The target was the ADF-H domain of twinfilin-2 from the zebrafish, Danio rerio. Twinfilins are actin-binding proteins that help regulate the cytoskeleton.

The site was a patch of helices and loops, centred on a stretch where prolines and leucines mingled with acidic residues. The binder was a 119-residue nanobody, with three variable loops (CDR1, CDR2 and CDR3) on a supporting framework.

Target sequence: LVLVVTEELREFLARARNGTGRLIQVLIRDEQLVLGAYREPRHSWDKDYDPVLLPLLDPLEPCYILYRLDSKNAQGYEWLFISWSPDQSPVRQKMLYAATRATVKKEFGGGHVKDEMFGTVEEDICLQGYLRHIT

Starting nanobody: EVQLVESGGGLVQAGGSLRLSCAASGFTVSDRNMYWYRQAPGKQRVVVASIRKNGITSYSNSVKGRFTISRDNAKNTVYLQMNSLKPEDTAVYYCARRKNDEDYYERHWGQGTQVTVSS

The predicted pose of the binder on its target:
């Protein structure tokens, strides 16, 4: 029921959390955690947000997104950890993502995560959704 | 300007098949994630199939195993092969893609094609 992070993915996450990338997508495929998309920044975190995030969201496939803000804390750059769980996706996938969420956060490093979000529609997790969330 | 034109709908008996086409202009279909949605009378428009830029496809539970999304890049066209049709598949079917940078919440839609499945 709960999936584990491979050594390859763990090593990638450890490098990426201290890097300058904008976005890391993590997927569950064939009941395995795999790296999805990885994106470099083009502009500031707020200008990159919708153009970088929204095209990666599929209305039939859940995913995890780690999104780098430009702000820092004592551990380095701050990241958002976003769970995308669209209503029309298969129930088993939604269950796997729900059960595996804590593992992915732990392997990425909770101290790097400023905030966490969950969405079933794009409005929940788009830039305006995030801005409403932190209000 | 982006245009999506659906065709191939019609009246079919339960258990039958139809193939829908979505002819695209103003962009290359293989550069975008493409979707089929449907809207039954009195209901909200819901996604039934997707094909990503890299070719990965996904389906809703209601159509998985019966519908197949595909594309023909030479014709710049997306297809939905619908097999084992049921009366509950009756709906207007829409092809869709996401709009540009400023309109990430919105999609380009075609005008739709009616599929009616009789018992």

Every structure and outcome here came from a model's predictions, and none from an experiment. Each round made one or two swaps in the best nanobody so far, called the reference. Residues are numbered sequentially along each chain, without an antibody numbering scheme.

## Round 1: Tyr35Met

Tyr35, in CDR1, rested against the target's Pro59. With methionine there, the nanobody was less likely to bind, by the model, and the swap was dropped. The variant could not be placed reliably on the target. Aromatic rings pair well with proline, and a flexible methionine may have been a poor substitute for that flat face.

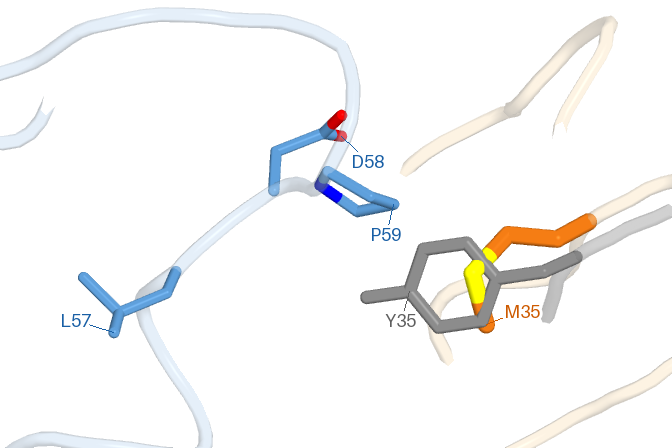
Tyr35Met near target Leu57, Asp58 and Pro59, with the old side chain gray, the new one orange and target residues blue. Here and below, any dashes link polar atoms that lie close in one sampled model; the text follows the consensus of the predictions, so the two can differ.

## Round 2: Arg98Val and Tyr105Trp

In CDR3, Arg98 formed a salt bridge with target Glu122 and a hydrogen bond to the backbone of target Leu54. Tyr105 hydrogen-bonded to the target's Asp50 and touched its Leu54 and Cys126. The pair of swaps was predicted to be deleterious and was not kept. No dependable binding geometry emerged. Valine could not supply arginine's charge, nor tryptophan tyrosine's hydroxyl, so either loss might have been responsible.

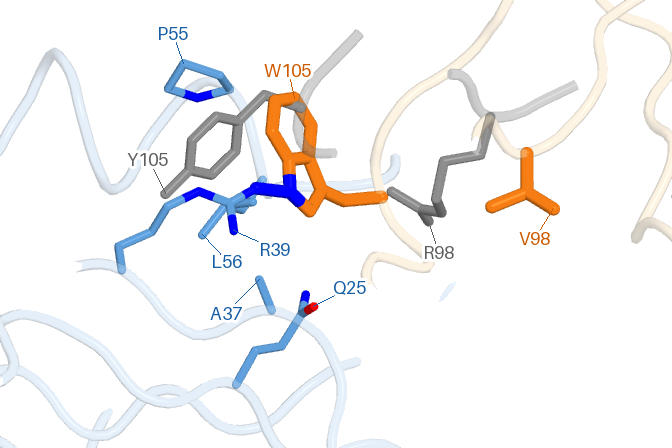
Arg98Val and Tyr105Trp with target Gln25, Ala37, Arg39, Pro55 and Leu56, the old binder overlaid on the new pose.

## Round 3: Tyr104Gly

Glycine removed a CDR3 side chain that lay across the target's Asp50, Pro51, Leu54 and Pro55. The modelled interface deteriorated, so the starting design remained the reference. The new contacts were uncertain, but glycine probably both uncovered this helical surface and loosened the loop.

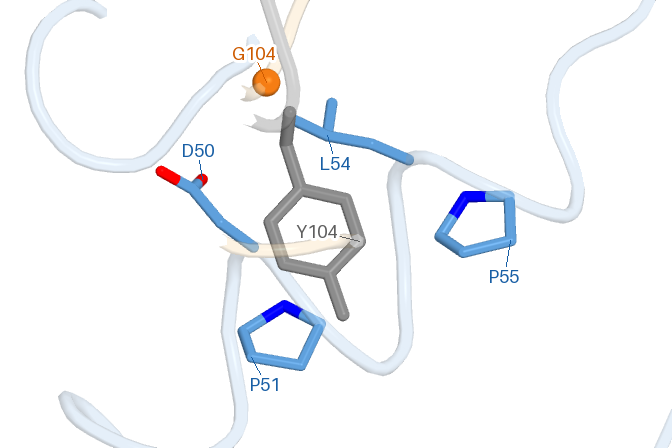
Tyr104Gly beside target Asp50, Pro51, Leu54 and Pro55.

## Round 4: Arg98Trp

This time the nanobody's Arg98, partner to target Glu122 and the Leu54 backbone, was changed alone. The model judged the tryptophan variant less likely to bind, and it was set aside. Its position on the target was unresolved. A large neutral ring apparently could not stand in for a flexible, positive side chain facing a glutamate.

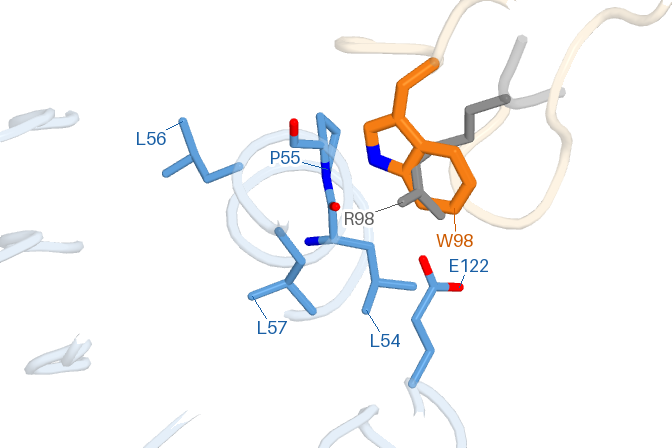
Arg98Trp with target Leu54, Pro55, Leu56, Leu57 and Glu122.

## Round 5: Ser58Asn

Ser58, in CDR2, touched the target's Leu60. Asparagine was predicted to be beneficial, and this design became the reference. Asn58 kept the leucine contact and also reached target Glu61, forming a hydrogen bond. Nearby, the binder's Arg52 gained a hydrogen bond to the backbone of target Pro55 and no longer sat close to the positive target Arg29. The longer amide seems to have bridged a gap that serine could not.

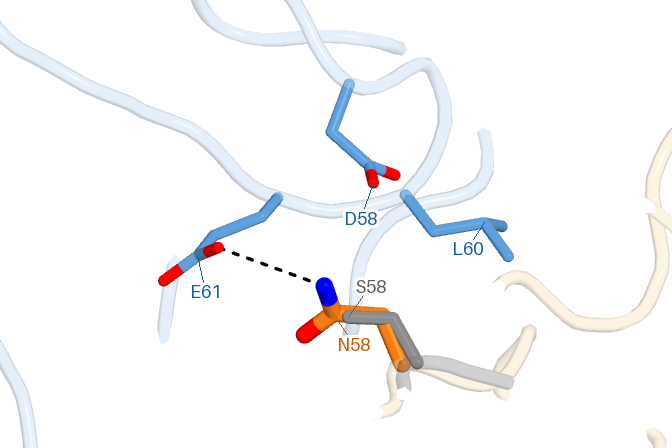
Ser58Asn alongside target Asp58, Leu60 and Glu61.

## Round 6: Lys99Asp

This swap reversed the charge of Lys99, a CDR3 residue with no persistent target contact. The modelled interface deteriorated sharply, and lysine stayed. The model found no convincing placement for the variant, and direct contacts did not explain the result. An effect on the loop's shape or overall charge was one possibility.

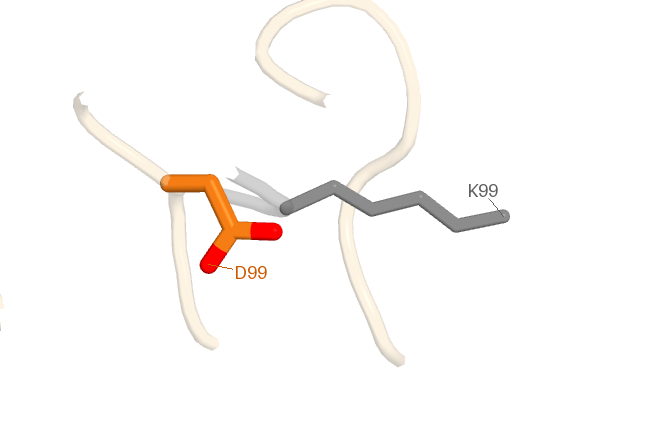
Lys99Asp, with the old binder overlaid on the new pose and no target residue near enough to draw.

## Round 7: Arg98Leu and Tyr104Trp

In the reference's CDR3, Arg98 still engaged target Glu122 and the Leu54 backbone, while Tyr104 covered target Asp50, Pro51 and Leu54. Leucine and tryptophan together made binding far less likely, by the model, and neither was retained. No reliable complex was predicted. Losing the salt bridge was a plausible cause, as in earlier Arg98 swaps, although the larger ring at 104 may have contributed.

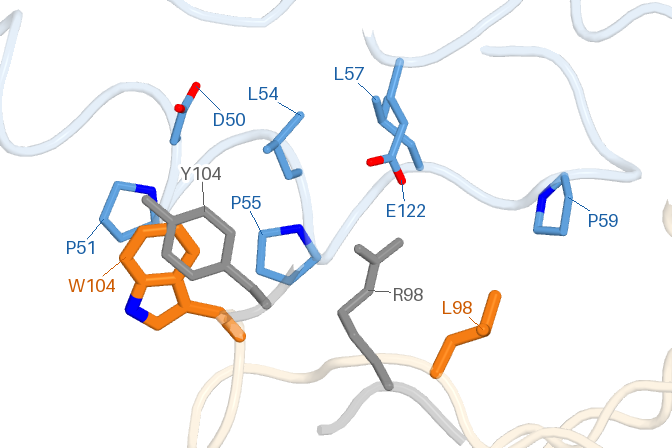
Arg98Leu and Tyr104Trp among target Asp50, Pro51, Leu54, Pro55, Leu57, Pro59 and Glu122.

## Round 8: Arg52Phe

From CDR2, Arg52 made a salt bridge with target Asp58 and a hydrogen bond to the backbone of target Pro55. Phenylalanine was predicted to be strongly deleterious, leaving the reference unchanged. The variant had no well-defined place on the target. With neither charge nor hydrogen-bond donors, the ring presumably could not satisfy the oxygens that arginine had engaged.

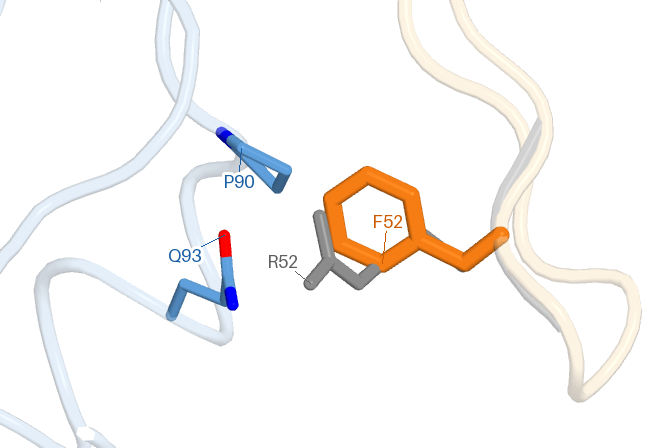
Arg52Phe with target Pro90 and Gln93, the old binder superimposed on the new pose.

## Round 9: Ile56Arg and Tyr104Arg

Ile56, in CDR2, leaned on target Arg29, and Tyr104, in CDR3, lay over target Asp50, Pro51 and Leu54. With arginine at both positions, the modelled interface improved greatly, and both swaps entered the reference.

Arg56 formed a salt bridge with target Glu61, though it also lay against the like-charged target Arg29. Arg104 touched the target's Leu54, Glu122 and Cys126. Elsewhere, the binder's Arg52 gained a hydrogen bond to the backbone of target Leu57, its Asn58 met target Asp58, and its Asp101 met target Pro55. Lost were the contact from binder Val47 to target Gln88, the backbone hydrogen bond made by binder Arg98, and the salt bridge from binder Arg107 to target Glu122.

Extra positive charge may have suited this largely acidic site, but the gain could not be assigned to either swap alone.

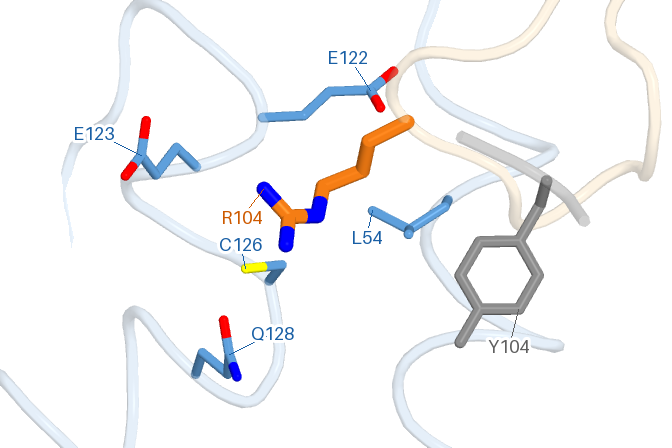
Tyr104Arg with target Leu54, Glu122, Glu123, Cys126 and Gln128, the old binder overlaid on the new pose.

## Round 10: Glu106Thr

Glu106, in CDR3, had no lasting contact with the target. Threonine was predicted to be neutral, and the reference stood. The new residue found no steady partner either, which probably explained the tolerance. The binder's Arg52 lost hydrogen bonds to the backbone of target Leu56 and Leu57, and its Asn58 lost one to target Asp58, without evident cost.

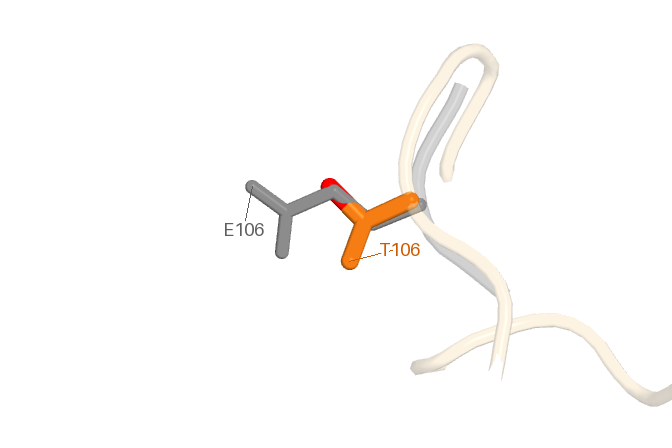
Glu106Thr, with no target residue close enough to show.

## Round 11: Asp101Ile

The CDR3 residue Asp101 sat against target Pro55. Isoleucine left the nanobody less likely to bind, by the model, and was not carried forward. Ile101 still touched that proline. The binder even gained contacts with target Gln88, Pro90 and the Leu54 backbone, while its Arg52 lost the hydrogen bond to target Leu57. These changes did not clearly explain the decline; perhaps aspartate better suited the loop's shape.

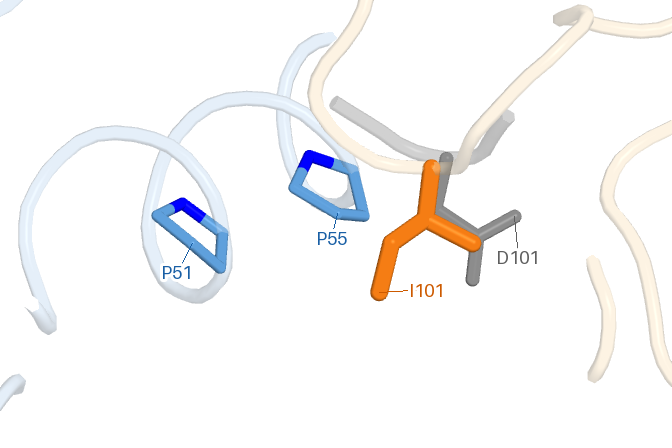
Asp101Ile next to target Pro51 and Pro55.

## Round 12: Ser50Ile

Ser50, in CDR2, hydrogen-bonded to target Asp58. The swap to isoleucine was predicted to be highly deleterious, so serine remained. The model could not settle on a bound arrangement. Isoleucine removed the hydroxyl and likely pushed nonpolar bulk toward a carboxylate that needed polar partners.

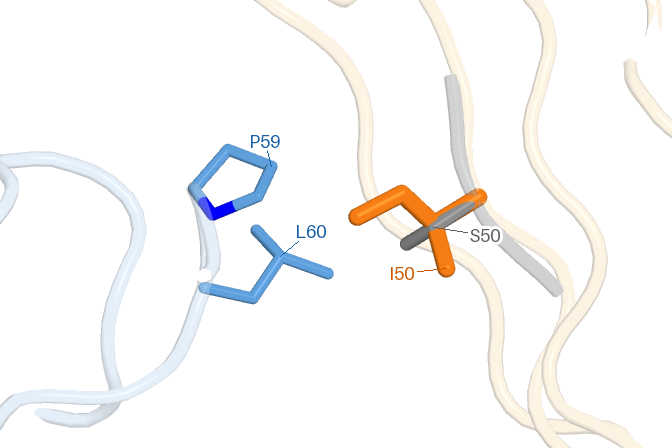
Ser50Ile with target Pro59 and Leu60, the old binder superimposed on the new pose.

## Round 13: Asn58Thr

By now the binder's Asn58 hydrogen-bonded to the target's Asp58 and Glu61 and touched its Leu60. With threonine, the modelled interface deteriorated severely, and the swap was rejected. The variant's contacts were too uncertain to interpret. Like the original serine, threonine may have lacked the amide's reach, and its branching could have added crowding.

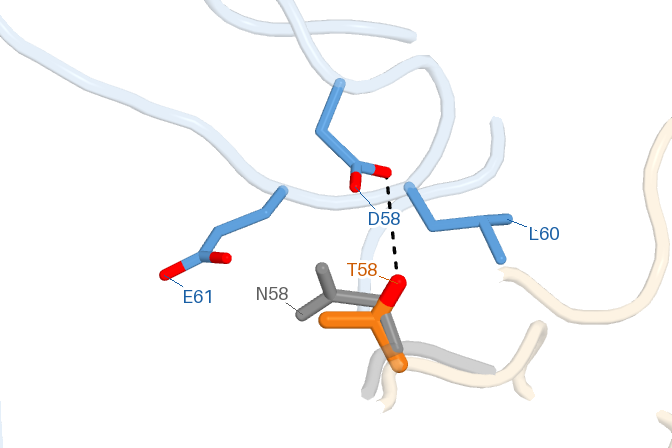
Asn58Thr beside target Asp58, Leu60 and Glu61.

## Round 14: Arg52Trp and Arg98Lys

In CDR2, Arg52 paired with target Asp58 and hydrogen-bonded to the backbone of target Pro55, Leu56 and Leu57. In CDR3, Arg98 paired with target Glu122. By the model, the double variant was much less likely to bind, and both arginines stayed. No trustworthy pose was found. Lysine preserved a positive charge, so the lost network at 52 was the more obvious suspect, but neither swap was tested alone.

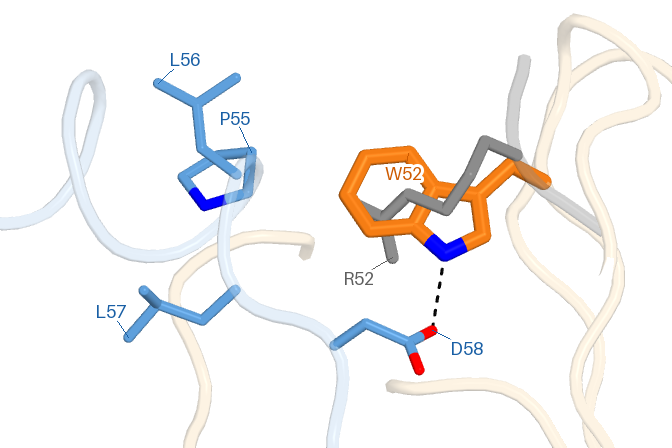
Arg52Trp with target Pro55, Leu56, Leu57 and Asp58.

## Round 15: Arg56Tyr

Arg56, in CDR2, had a salt bridge to target Glu61 while lying against the positive target Arg29. Tyrosine was predicted to be beneficial and joined the reference. Tyr56 stayed against target Arg29 and added a hydrogen bond to it. The salt bridge disappeared, as did the hydrogen bond from binder Asn58 to target Asp58. Exchanging charge repulsion for a polar aromatic contact apparently outweighed those losses.

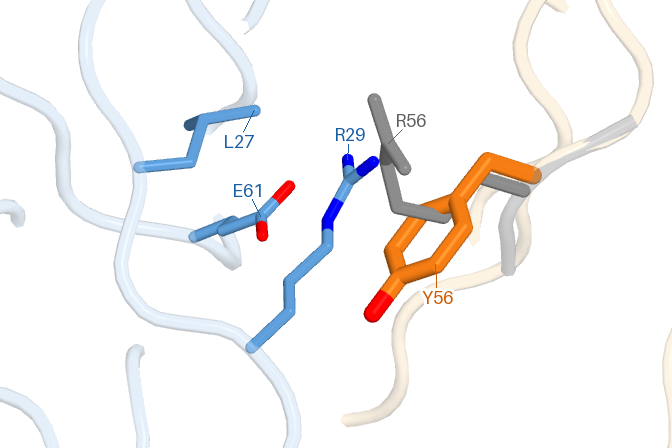
Arg56Tyr near target Leu27, Arg29 and Glu61.

## Round 16: Tyr56Asp and Asp101Leu

The binder's Tyr56 lay against target Arg29 and hydrogen-bonded to it, while its Asp101 touched target Pro55. Swapping both made the modelled interface deteriorate greatly, and the reference held.

Asp56 formed a salt bridge with target Arg29, and Leu101 touched target Pro51 instead. Among other shifts, the binder's Arg52 and Asn58 lost close packing with target Asp58, its Glu102 left target Pro51, and its Lys53 approached the like-charged target Arg39. The new salt bridge seemingly could not offset a poorer fit, though either swap might have caused that.

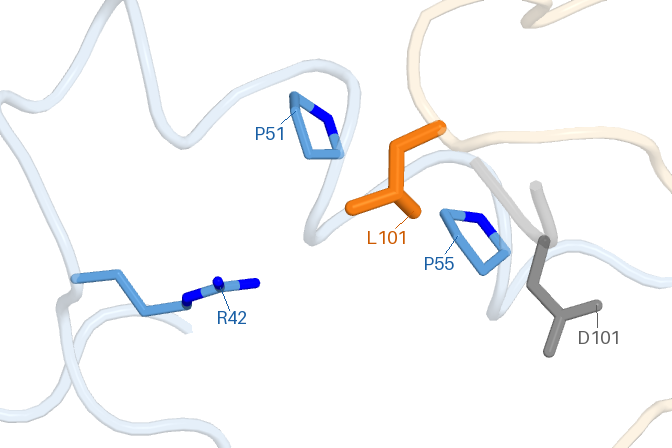
Asp101Leu with target Arg42, Pro51 and Pro55, the old binder overlaid on the new pose.

## The final design

The best design was the one from round 15, differing from the start by Ile56Tyr, Ser58Asn and Tyr104Arg. By the model, it was far more likely to bind than the starting nanobody, and its interface was predicted with confidence.

Final nanobody: EVQLVESGGGLVQAGGSLRLSCAASGFTVSDRNMYWYRQAPGKQRVVVASIRKNGYTNYSNSVKGRFTISRDNAKNTVYLQMNSLKPEDTAVYYCARRKNDEDRYERHWGQGTQVTVSS

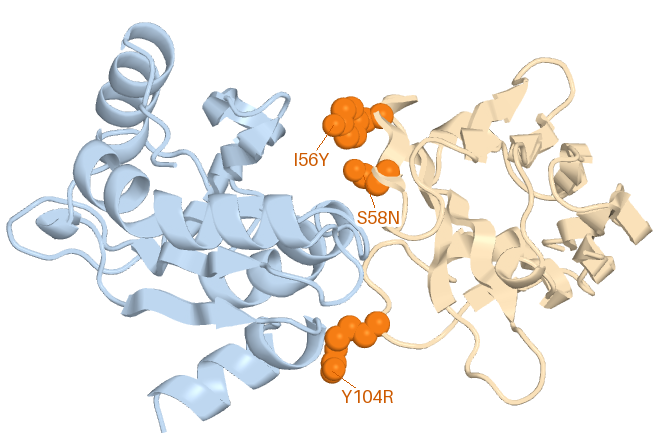
The final complex, with the target pale blue, the binder pale orange and side chains that differ from the start as orange spheres.

## What the target wanted

The predictions favored a polar CDR2 around the target's Asp58 and Glu61: a small hydroxyl at binder position 50, arginine at 52 for a salt bridge and backbone hydrogen bonds, and asparagine at 58. At binder position 56, facing target Arg29, they preferred tyrosine to arginine. Target Pro59 was covered by the binder's Tyr35, favored over methionine, and by its framework Val47, which was never varied.

In CDR3, the favored design had Arg98 paired with target Glu122, Asp101 beside target Pro55, and a long side chain at 104 over target Leu54. Arginine filled that last role, although its benefit was seen only alongside another swap.

The predictions argued against hydrophobic replacements at binder positions 50, 52, 98 and 101, threonine at 58, and glycine at 104. They also cautioned against treating a residue without contacts as free to change: the binder's Glu106 tolerated threonine, but reversing the charge of its Lys99 was predicted to be very costly.